Target, the iron-sulfur cluster assembly transcription regulator IscR from Bacillota: MKLSTKGRYGLMAMHRLSINYGKGPISISEIAKEENLSEAYLEQLFTLLKKSDLVKSSRGAKGGYQLKKAPNEIKIGEILNSLEGNISISCKNLNSSDCRGYNACEGSSCATKNILDTLQEKLDGVLDSLTLADME

Starting antibody Fv, numbered sequentially along each chain: VH: QVQLQESGPGLVKPSQTLSLTCTVSGYSITSSGKWNWIRQHPGKGLEWIGYIRSDGSTNYNPSLKSRVTISRDTSKNQFSLKLSSVTAADTAVYYCARMDGSSDYWGQGTLVTVSS VL: DVVMTQSPLSLPVTLGQPASISCRSSQSLLDDDGDALLEWFQQRPGQSPRLLIYGASYRASGVPDRFSGSGSGTDFTLKISRVEAEDVGVYYCYQDLEVPYTFGQGTKLEIK

Computed backbone of the complex, before any changes:
């Protein structure tokens, strides 16, 4: 399992906003400069983060982006879900054609399903327990 | 893993209230996002009904607003649709959905038929 | 209400050939930041819709790169560079700029 650049760069951008929380918005240009990232790529990431209610935008000379909630209220799992979608080791909660027959297992395939489902539950729990404030 | 699943009766009589519940796993409905109800009439396209936002505020399609209530039970991580005074025109497949990220999440859809 | 008009409504395509679907909105879908609040959804037979494109041009997670979106303002296009059998279904454009959020009529893609 591997995070894409969306997830990794999104966390970097969100951390920059966390540092600035309470100090007003920060522009995409400034985030790109500070984190050595493409402005065009950040625009794509912020489109998603804004739609997911994780950031808000402001206009004007002091415009830019800021967190919509305090850093300790923003879970790492929320950020990664907005940018990556489901982070899956197992199919137990998935309703896709790629997961047909997953739950109808027998023998060794059931033992394998059970351990993968357990790993998935632990991963989901960790993602739900970490917040943006934990990046300090 | 985020998953949504609709539940509720598949048959409702005219003039009664259609009531559906969406159970959400892998994500708290109070964390962020808009939690939508969308329906699809037989042989037709999709119609947005409304949402409940993570902060509890709601927004409804004006064409349905007088008959629609969307609410939530945060202890069960569920949100619900009530559509009053139904007619045959309300026969549709009903979906709950979250559509705010790089991935969307939809329930499997539940057919609700309004018939005597 | 923002009216979303798709064309064509029926699109028979030969496997391996490109396909193109148009969507027009009755008003601009640009928000104050210049982001287009235009999405494309695919609904395969018997399945729920799934997101293909957001922000008019960005591919959703897990969507193959043969899907691309373009356009701005009121005119938008979904393209499939090489149609595969799994692409059969109905395609909807959708706006979430103005309440009520609205879908196009759908374009049914079929293999001929």
């Amino acid at each position: 399992m591997k995070l894409s650049t969306k997830g990794r760069y999104g966390l970097m951008a969100m951390h920059r906003l966390s540092i600035n929380y309470g100090k007003g918005p920060i522009s995409i240009s400034e985030i790109a400069k500070e984190e050595n990232l493409s402005e065009a790529y950040l625009e794509q990431l912020f489109t998603l983060l804004k739609k997911s209610d994780l950031v808000k935008s402001s206009r004007g000379a002091k415009g830019g982006y800021q967190l919509k909630k305090a850093p300790n209220e923003i879970k790492i799992g929320e950020i990664l879900n907005s940018l990556e979608g489901n982070i899956s080791i197992s199919c137990k909660n998935l309703n896709s054609s790629d997961c047909r027959g997953y739950n109808a297992c027998e023998g060794s395939s059931c033992a394998t399903k059970n351990i993968l489902d357990t790993l998935q539950e632990k991963l989901d729990g960790v993602l739900d327990s970490l917040t943006l404030a934990d990046m300090e | 893993q985020v998953q949504l699943q609709e539940s509720g009766p598949g048959l409702v009589k005219p003039s009664q209230t259609l009531s559906l519940t969406c159970t959400v796993s892998g994500y708290s409905i109070t964390s962020s996002g808009k939690w939508n109800w969308i329906r699809q009439h037989p042989g037709k396209g999709l119609e947005w009904i409304g949402y409940i936002r993570s902060d509890g505020s709601t927004n409804y399609n004006p064409s349905l607003k007088s008959r629609v209530t969307i609410s939530r039970d945060t202890s069960k991580n569920q949100f619900s649709l009530k559509l009053s005074s139904v007619t045959a025109a309300d026969t549709a497949v009903y979906y709950c959905a979250r559509m705010d990220g790089s991935s969307d999440y939809w329930g499997q859809g539940t057919l609700v038929t309004v018939s005597s | 209400d923002v009216v979303m008009t798709q064309s064509p409504l029926s699109l028979p395509v030969t496997l391996g050939q490109p396909a193109s679907i148009s969507c027009r909105s009755s008003q601009s879908l640009l928000d104050d930041d210049g982001d287009a609040l235009l999405e494309w959804f695919q609904q395969r037979p018997g399945q729920s819709p799934r997101l293909l494109i957001y922000g008019a041009s960005y591919r959703a997670s897990g969507v193959p790169d043969r899907f691309s979106g373009s356009g701005s303002g009121t005119d938008f296009t979904l393209k499939i560079s090489r149609v595969e059998a799994e692409d059969v279904g109905v395609y909807y454009c959708y706006q979430d700029l103005e309440v009520p959020y609205t879908f196009g009529q759908g374009t049914k893609l079929e293999i001929k």

All structures and binding effects described here are computed predictions, and none has been measured.

## Mutant 1: VH Ser102 to Thr

Replacing Ser102 with Thr in CDR-H3 gives a mutant that scores far below the starting sequence. The serine rests against the target's Leu48 and Leu83 and hydrogen-bonds to the backbone of Ser82 and Leu83. With Thr, the complex cannot be modelled reliably. The hydroxyl is retained, so the likely trouble is the added methyl branch in a tight site. The starting sequence remains the parent.

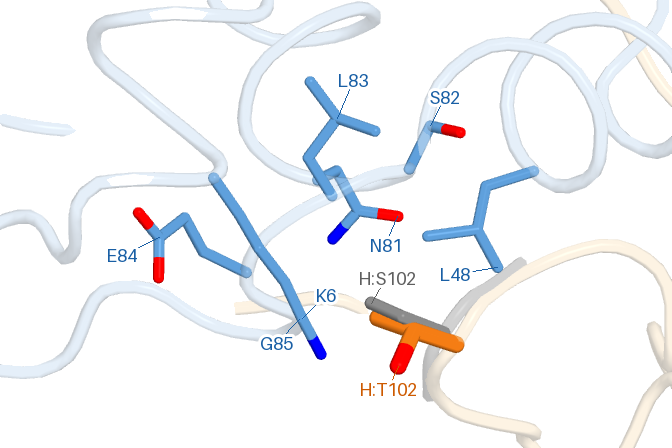
VH Ser102 to Thr near the target's Leu48, Ser82 and Leu83, with the old side chain gray, the new one orange and target residues blue. Each close-up shows one of several predicted models, with close polar atoms joined by dashes; the text follows the consensus of the predictions, so the two can differ.

## Mutant 2: VL Leu97 to Val

With Leu97 changed to Val in CDR-L3, the mutant is a poorer predicted binder than the parent sequence. The leucine has no persistent contact with the target, yet the mutant's placement becomes uncertain. The contacts do not explain this, though an effect on loop shape is possible. Leu97 stays.

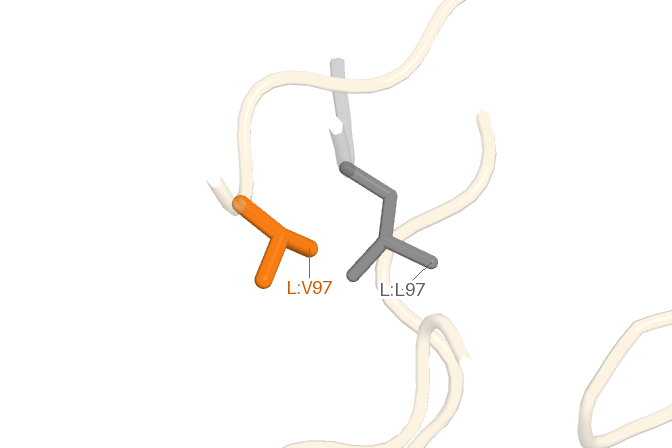
VL Leu97 to Val, with no target residue close enough to be drawn.

## Mutant 3: VH Ser54 to Asp

The replacement of Ser54 with Asp in CDR-H2 is expected to help. The serine makes no lasting contact, whereas the aspartate forms a salt bridge with Lys69 in a target loop. Nearby, the hydrogen bond to Lys69 passes from VH Ser31 to VH Ser32, which releases the backbone of the target's Ser52. The backbone of VH Met99 also bonds to the target's Lys51. The new charge pair is the probable source of the gain, and this mutant becomes the parent sequence.

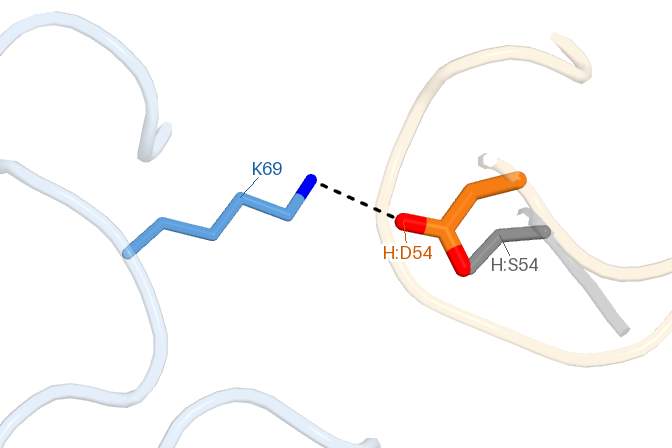
VH Ser54 to Asp beside the target's Lys69.

## Mutant 4: VH Asp100 to Glu

Changing Asp100 to Glu in CDR-H3 is expected to make a much weaker binder. The aspartate only grazes the target's Lys51 and Ser52. Glutamate, longer by a methylene, brings its negative charge close to the target's Asp53, and the resulting repulsion may account for the drop. Elsewhere, VH Gln1 loses a hydrogen bond to the target's Asn93, and VL Tyr58 loses contact with Thr47. The parent sequence is kept.

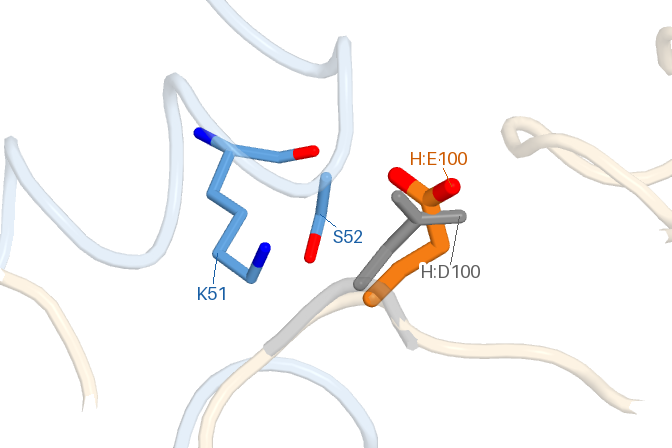
VH Asp100 to Glu with the target's Lys51 and Ser52.

## Mutant 5: VH Gly101 to His

With His in place of Gly101 in CDR-H3, the mutant is far inferior by the score. The glycine lies lightly against the target's helical residues Leu48, Lys51, Ser52 and Ser82, and the mutant has no trustworthy binding arrangement. An imidazole ring probably cannot fit there, and the loop may also need glycine's backbone freedom. Gly101 is retained.

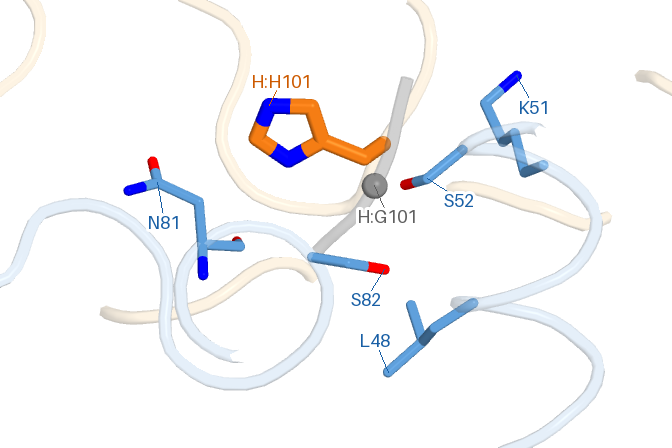
VH Gly101 to His among the target's Leu48, Lys51, Ser52, Asn81 and Ser82.

## Mutant 6: VL Asp96 to Gln

Replacing Asp96 with Gln in CDR-L3 gives a mutant that scores above the parent sequence. The aspartate forms a salt bridge with the target's Lys51, which the glutamine merely brushes. Hydrogen bonds from VH Gln1 to the target's Asn93 and from VH Ser32 to Lys69 also disappear, so the contacts do not explain the gain. Since VL Glu39 already pairs with Lys51, another acid may cost more to bury than it returns. Gln96 is carried forward alongside VH Asp54.

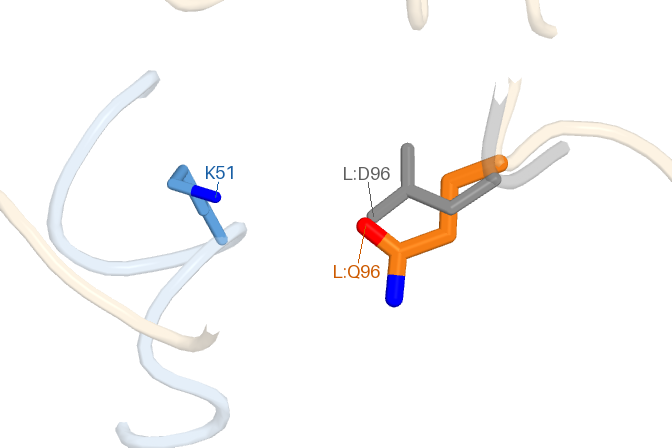
VL Asp96 to Gln next to the target's Lys51.

## Mutant 7: VH Ser32 to Arg

The CDR-H1 replacement Ser32 to Arg yields a much poorer predicted binder. The serine sits against the target's Asp53 and hydrogen-bonds to Glu78 through both backbone and side chain. Although arginine would complement those acids in charge, the mutant cannot be positioned with confidence. Its side chain is probably too large for the space. Ser32 stays.

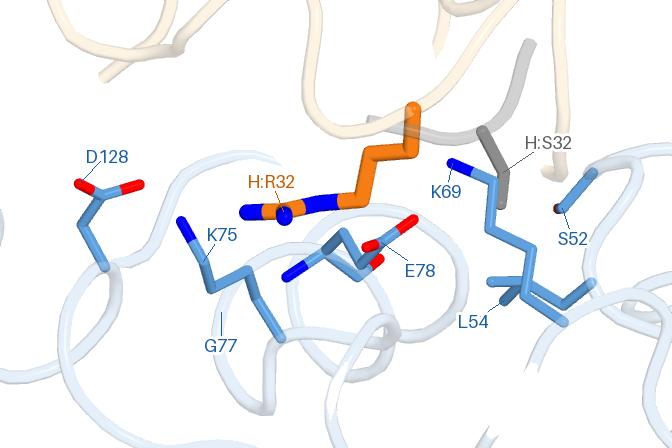
VH Ser32 to Arg, laid onto the parent's pose near the target's Ser52, Leu54, Lys69 and Glu78.

## Mutant 8: VH Asp54 to Ser, Met99 to Glu and Ser103 to Gly

This mutant combines Asp54 to Ser in CDR-H2 with Met99 to Glu and Ser103 to Gly in CDR-H3, and it scores far below the parent sequence. Glu99 forms a salt bridge with the target's Lys51, where Met99 offered a backbone hydrogen bond. However, Ser54 gives up the bridge to Lys69, and Gly103 loses a light contact with Gly85. The antibody shifts, gaining hydrogen bonds through CDR-H1 while VH Gln1 leaves the target's Asn86 and Ser88. Mutant 3 suggests that losing Asp54 contributes, but the effects cannot be separated. None of these replacements is kept.

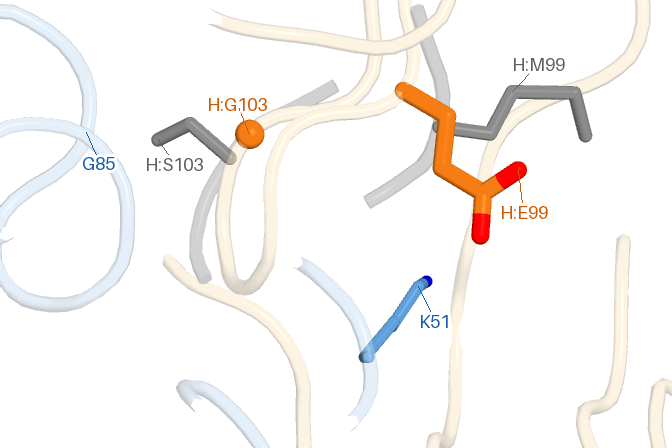
VH Met99 to Glu and Ser103 to Gly with the target's Lys51 and Gly85.

## Mutant 9: VH Ser32 to Asp

Changing Ser32 to Asp is expected to hurt greatly. The serine's contacts with the target's Asp53 and Glu78 give way to an unreliable model of the complex. Repulsion from these acids is plausible, but Arg does badly here too. A need for a small, neutral hydrogen-bonding group would fit both results. The parent sequence stands.

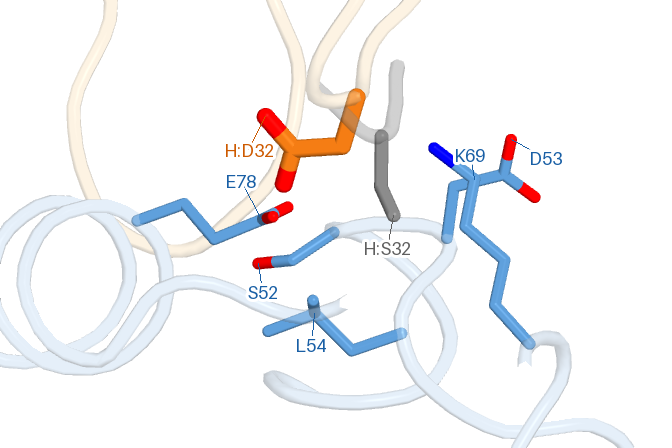
VH Ser32 to Asp, laid onto the parent's pose near the target's Asp53, Lys69 and Glu78.

## Mutant 10: VL Ser61 to Tyr

With Ser61 replaced by Tyr in CDR-L2, the mutant scores about level with the parent sequence. The serine skims the target's Lys6, Leu83, Glu84 and Gly85. Tyrosine lies against Glu84 and Gly85 and hydrogen-bonds to the Glu84 backbone. There seems to be room for a ring, but the added contact brings no predicted benefit, so Ser61 remains.

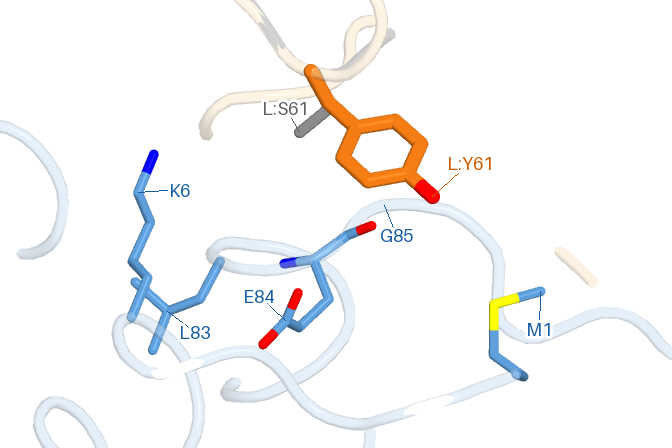
VL Ser61 to Tyr near the target's Lys6, Leu83, Glu84 and Gly85.

## Mutant 11: VH Asp100 to Ser

Replacing Asp100 with Ser leaves predicted binding essentially unchanged. In the current parent the aspartate rests on the target's Ser52, while serine makes only glancing contact with Lys51 and Ser52. VH Ser102 gains a hydrogen bond to the target's Gly85 backbone, and VL Tyr54 meets Thr47. The negative charge at this position appears dispensable. The replacement is not adopted.

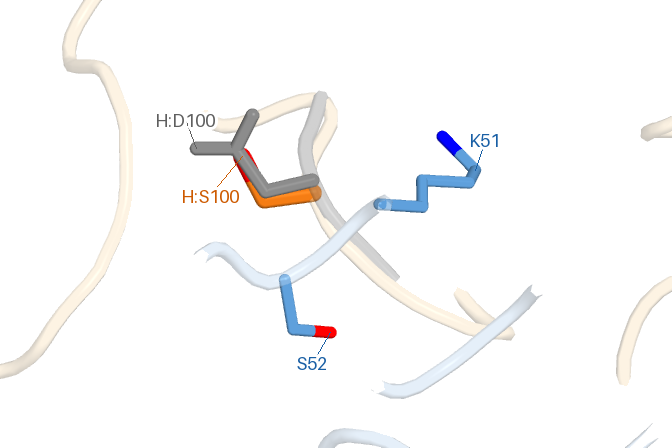
VH Asp100 to Ser with the target's Lys51 and Ser52.

## Mutant 12: VL Tyr58 to Pro

The CDR-L2 replacement Tyr58 to Pro makes little difference to the score. The tyrosine lies against the target's Gln44 and Thr47, and proline keeps neither contact. Meanwhile, the VH Gly101 backbone gains a hydrogen bond to the target's Lys51. Either the ring contributes little or that bond offsets its loss. Tyr58 is kept.

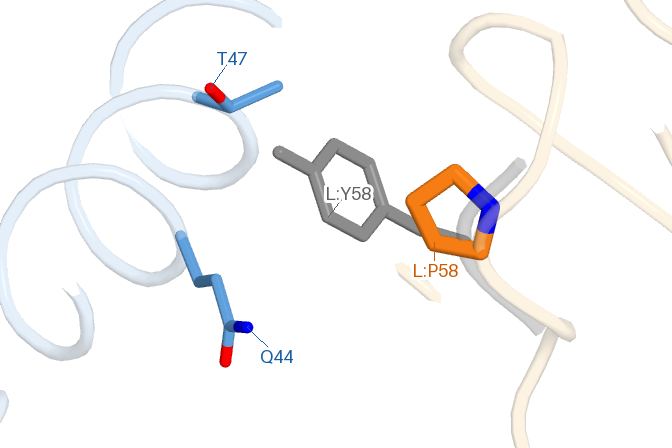
VL Tyr58 to Pro beside the target's Gln44 and Thr47.

## Mutant 13: VH Asp100 to Glu

Asp100 to Glu, now made in the parent containing VL Gln96, gives a mutant that is far inferior by the score. Aspartate's contact with the target's Ser52 gives way to a close approach between glutamate and Asp53, as in mutant 4. A new hydrogen bond from the VH Gly101 backbone to Ser52 does not compensate. With Asp and Ser both tolerated, the problem is likely a negative charge that reaches too far. The parent sequence is unchanged.

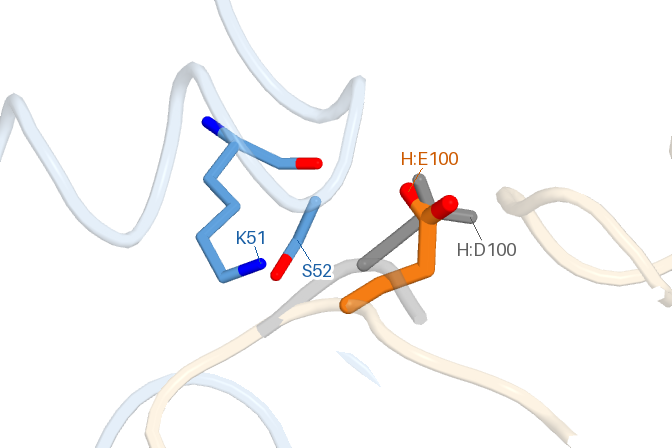
VH Asp100 to Glu near the target's Lys51 and Ser52.

## Mutant 14: VH Lys34 to Val and Asp54 to Ser, VL Gln96 to Asp

Together, VH Lys34 to Val, VH Asp54 to Ser and VL Gln96 to Asp are expected to give a much weaker binder. No dependable complex emerges. In the parent, Lys34 of CDR-H1 has no regular target contact, Asp54 pairs with the target's Lys69, and Gln96 brushes Lys51. The mutant undoes both earlier gains, which probably explains part of the drop. Val34 is never tested alone, so its share is unknown. The set is discarded.

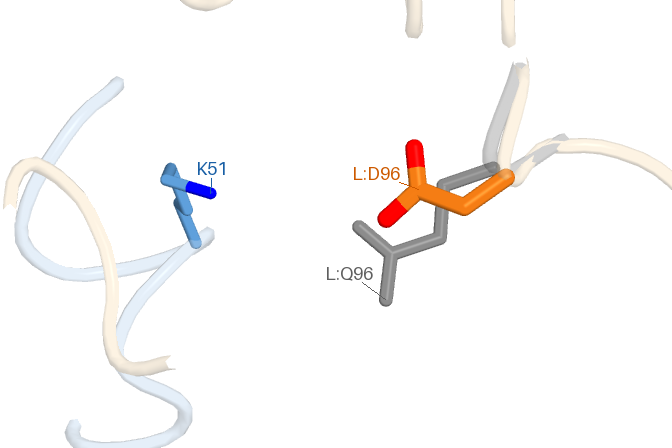
VL Gln96 to Asp, laid onto the parent's pose next to the target's Lys51.

## Mutant 15: VH Tyr27 to Phe and Asp100 to Glu, VL Glu39 to Phe

The mutant carrying VH Tyr27 to Phe, VH Asp100 to Glu and VL Glu39 to Phe scores far below the parent sequence. Its position on the target is uncertain. In the parent, Tyr27 of CDR-H1 leans on the target's Glu78 and Asn81, Asp100 rests on Ser52, and Glu39 of CDR-L1 forms a salt bridge with Lys51. Phe39 cannot make that bridge, but Glu100 alone already causes a large drop, so neither phenylalanine can be judged. The parent sequence is retained.

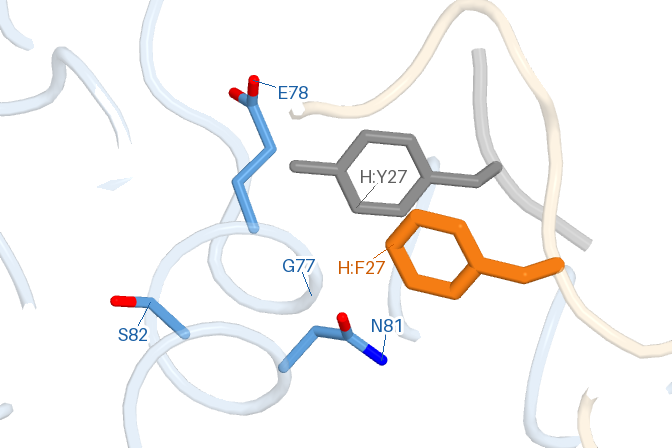
VH Tyr27 to Phe near the target's Gly77, Glu78, Asn81 and Ser82.

## Mutant 16: VL Asp33 to Tyr

Changing Asp33 to Tyr in CDR-L1 produces a poorer predicted binder. The aspartate forms a salt bridge with the target's Lys50 and a hydrogen bond with Ser57 on a strand. Tyrosine instead spreads over Ser57, Ser58, Gly64 and Tyr65, and VH Ser32, Gly101 and Ser102 gain hydrogen bonds elsewhere. The broader contact apparently does not make up for the lost polar pairings. Asp33 stays.

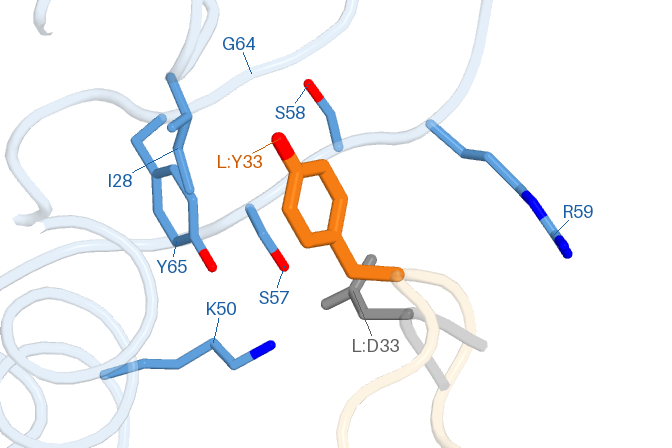
VL Asp33 to Tyr among the target's Lys50, Ser57, Ser58, Gly64 and Tyr65.

## Mutant 17: VH Tyr27 to Val and Asp100 to Ala, VL Tyr54 to Thr

With VH Tyr27 to Val, VH Asp100 to Ala and the framework replacement VL Tyr54 to Thr, the mutant is superior by the score. Val27 just reaches the target's Asn81, where tyrosine leaned on both Glu78 and Asn81. Ala100 rests on the target's Ser82 instead of Ser52. Thr54 hydrogen-bonds to Lys51, replacing the ring's contacts with Leu48 and Lys51.

Around them, the VH Gly101 backbone bonds to the target's Lys51 and Ser52, while VH Met99 loses its bond to Lys51. VH Val2 gains contact with Asn81 as VH Tyr105 loosens its hold there. The smaller side chains may let CDR-H3 settle more closely against the target's helices, though no single replacement can be credited. All are carried forward.

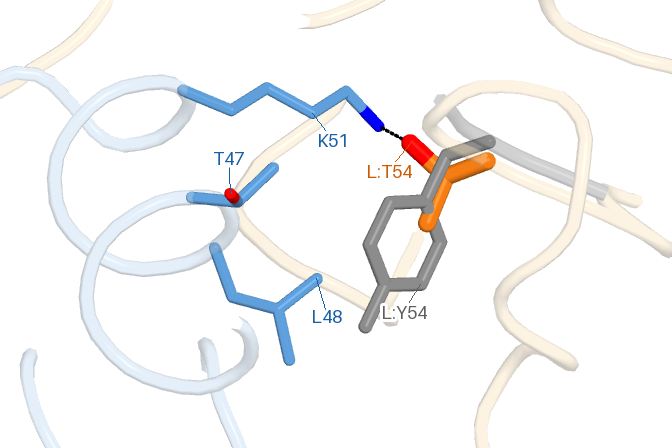
VL Tyr54 to Thr with the target's Thr47, Leu48 and Lys51.

## The resulting design

Mutant 17 is the best design overall. It scores far above the starting sequence, and its interface is predicted with confidence. It carries VH Val27, Asp54 and Ala100, together with VL Thr54 and Gln96.

Its sequence: VH: QVQLQESGPGLVKPSQTLSLTCTVSGVSITSSGKWNWIRQHPGKGLEWIGYIRDDGSTNYNPSLKSRVTISRDTSKNQFSLKLSSVTAADTAVYYCARMAGSSDYWGQGTLVTVSS VL: DVVMTQSPLSLPVTLGQPASISCRSSQSLLDDDGDALLEWFQQRPGQSPRLLITGASYRASGVPDRFSGSGSGTDFTLKISRVEAEDVGVYYCYQQLEVPYTFGQGTKLEIK

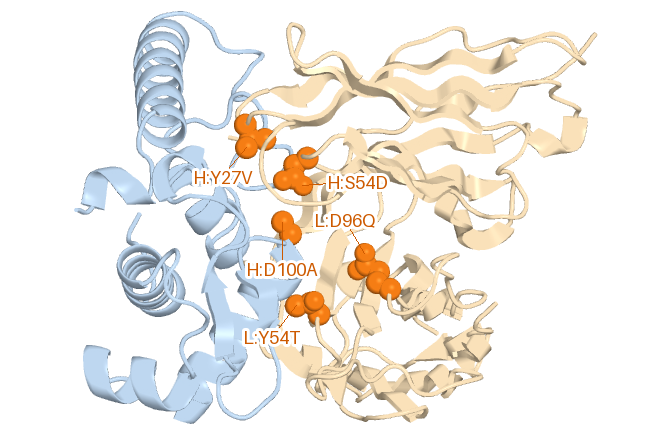
The whole final complex, with the target pale blue, the binder pale orange and side chains that differ from the start shown as orange spheres.

## What the target wants

The predictions favor small residues in CDR-H3, where it meets the target's Leu48, Lys51, Ser52 and the stretch from Asn81 to Gly85. VH Gly101 bonds through its backbone, while Ser102 and Ser103 hydrogen-bond to the target's backbone. VH position 100 accepts Asp or Ser, and holds Ala in the best design. VH Ser32, facing the target's Glu78, likewise appears to need a small, neutral polar side chain.

Acids are favored at particular basic sites. VH Asp54 pairs with the target's Lys69, and VL Asp31, Asp33 and Asp35 gather around Lys50. Of these, positions 54 and 33 have support from single replacements. At the target's Lys51, the preferred arrangement combines VL Glu39 with neutral Thr54 and Gln96, so an extra salt bridge need not help. VH Gln1, around the target's Asn86 to Leu94, and VH Arg53, paired with Asp53, also contribute modelled contacts but remain untested.

Added aromatic contact at VL position 61, or its removal at VL position 58, matters little to the score. The predictions argue against enlarging VH Ser32, Gly101 or Ser102, shortening VL Leu97 to Val, trading VL Asp33 for Tyr, and extending an acid from VH position 100 toward the target's Asp53.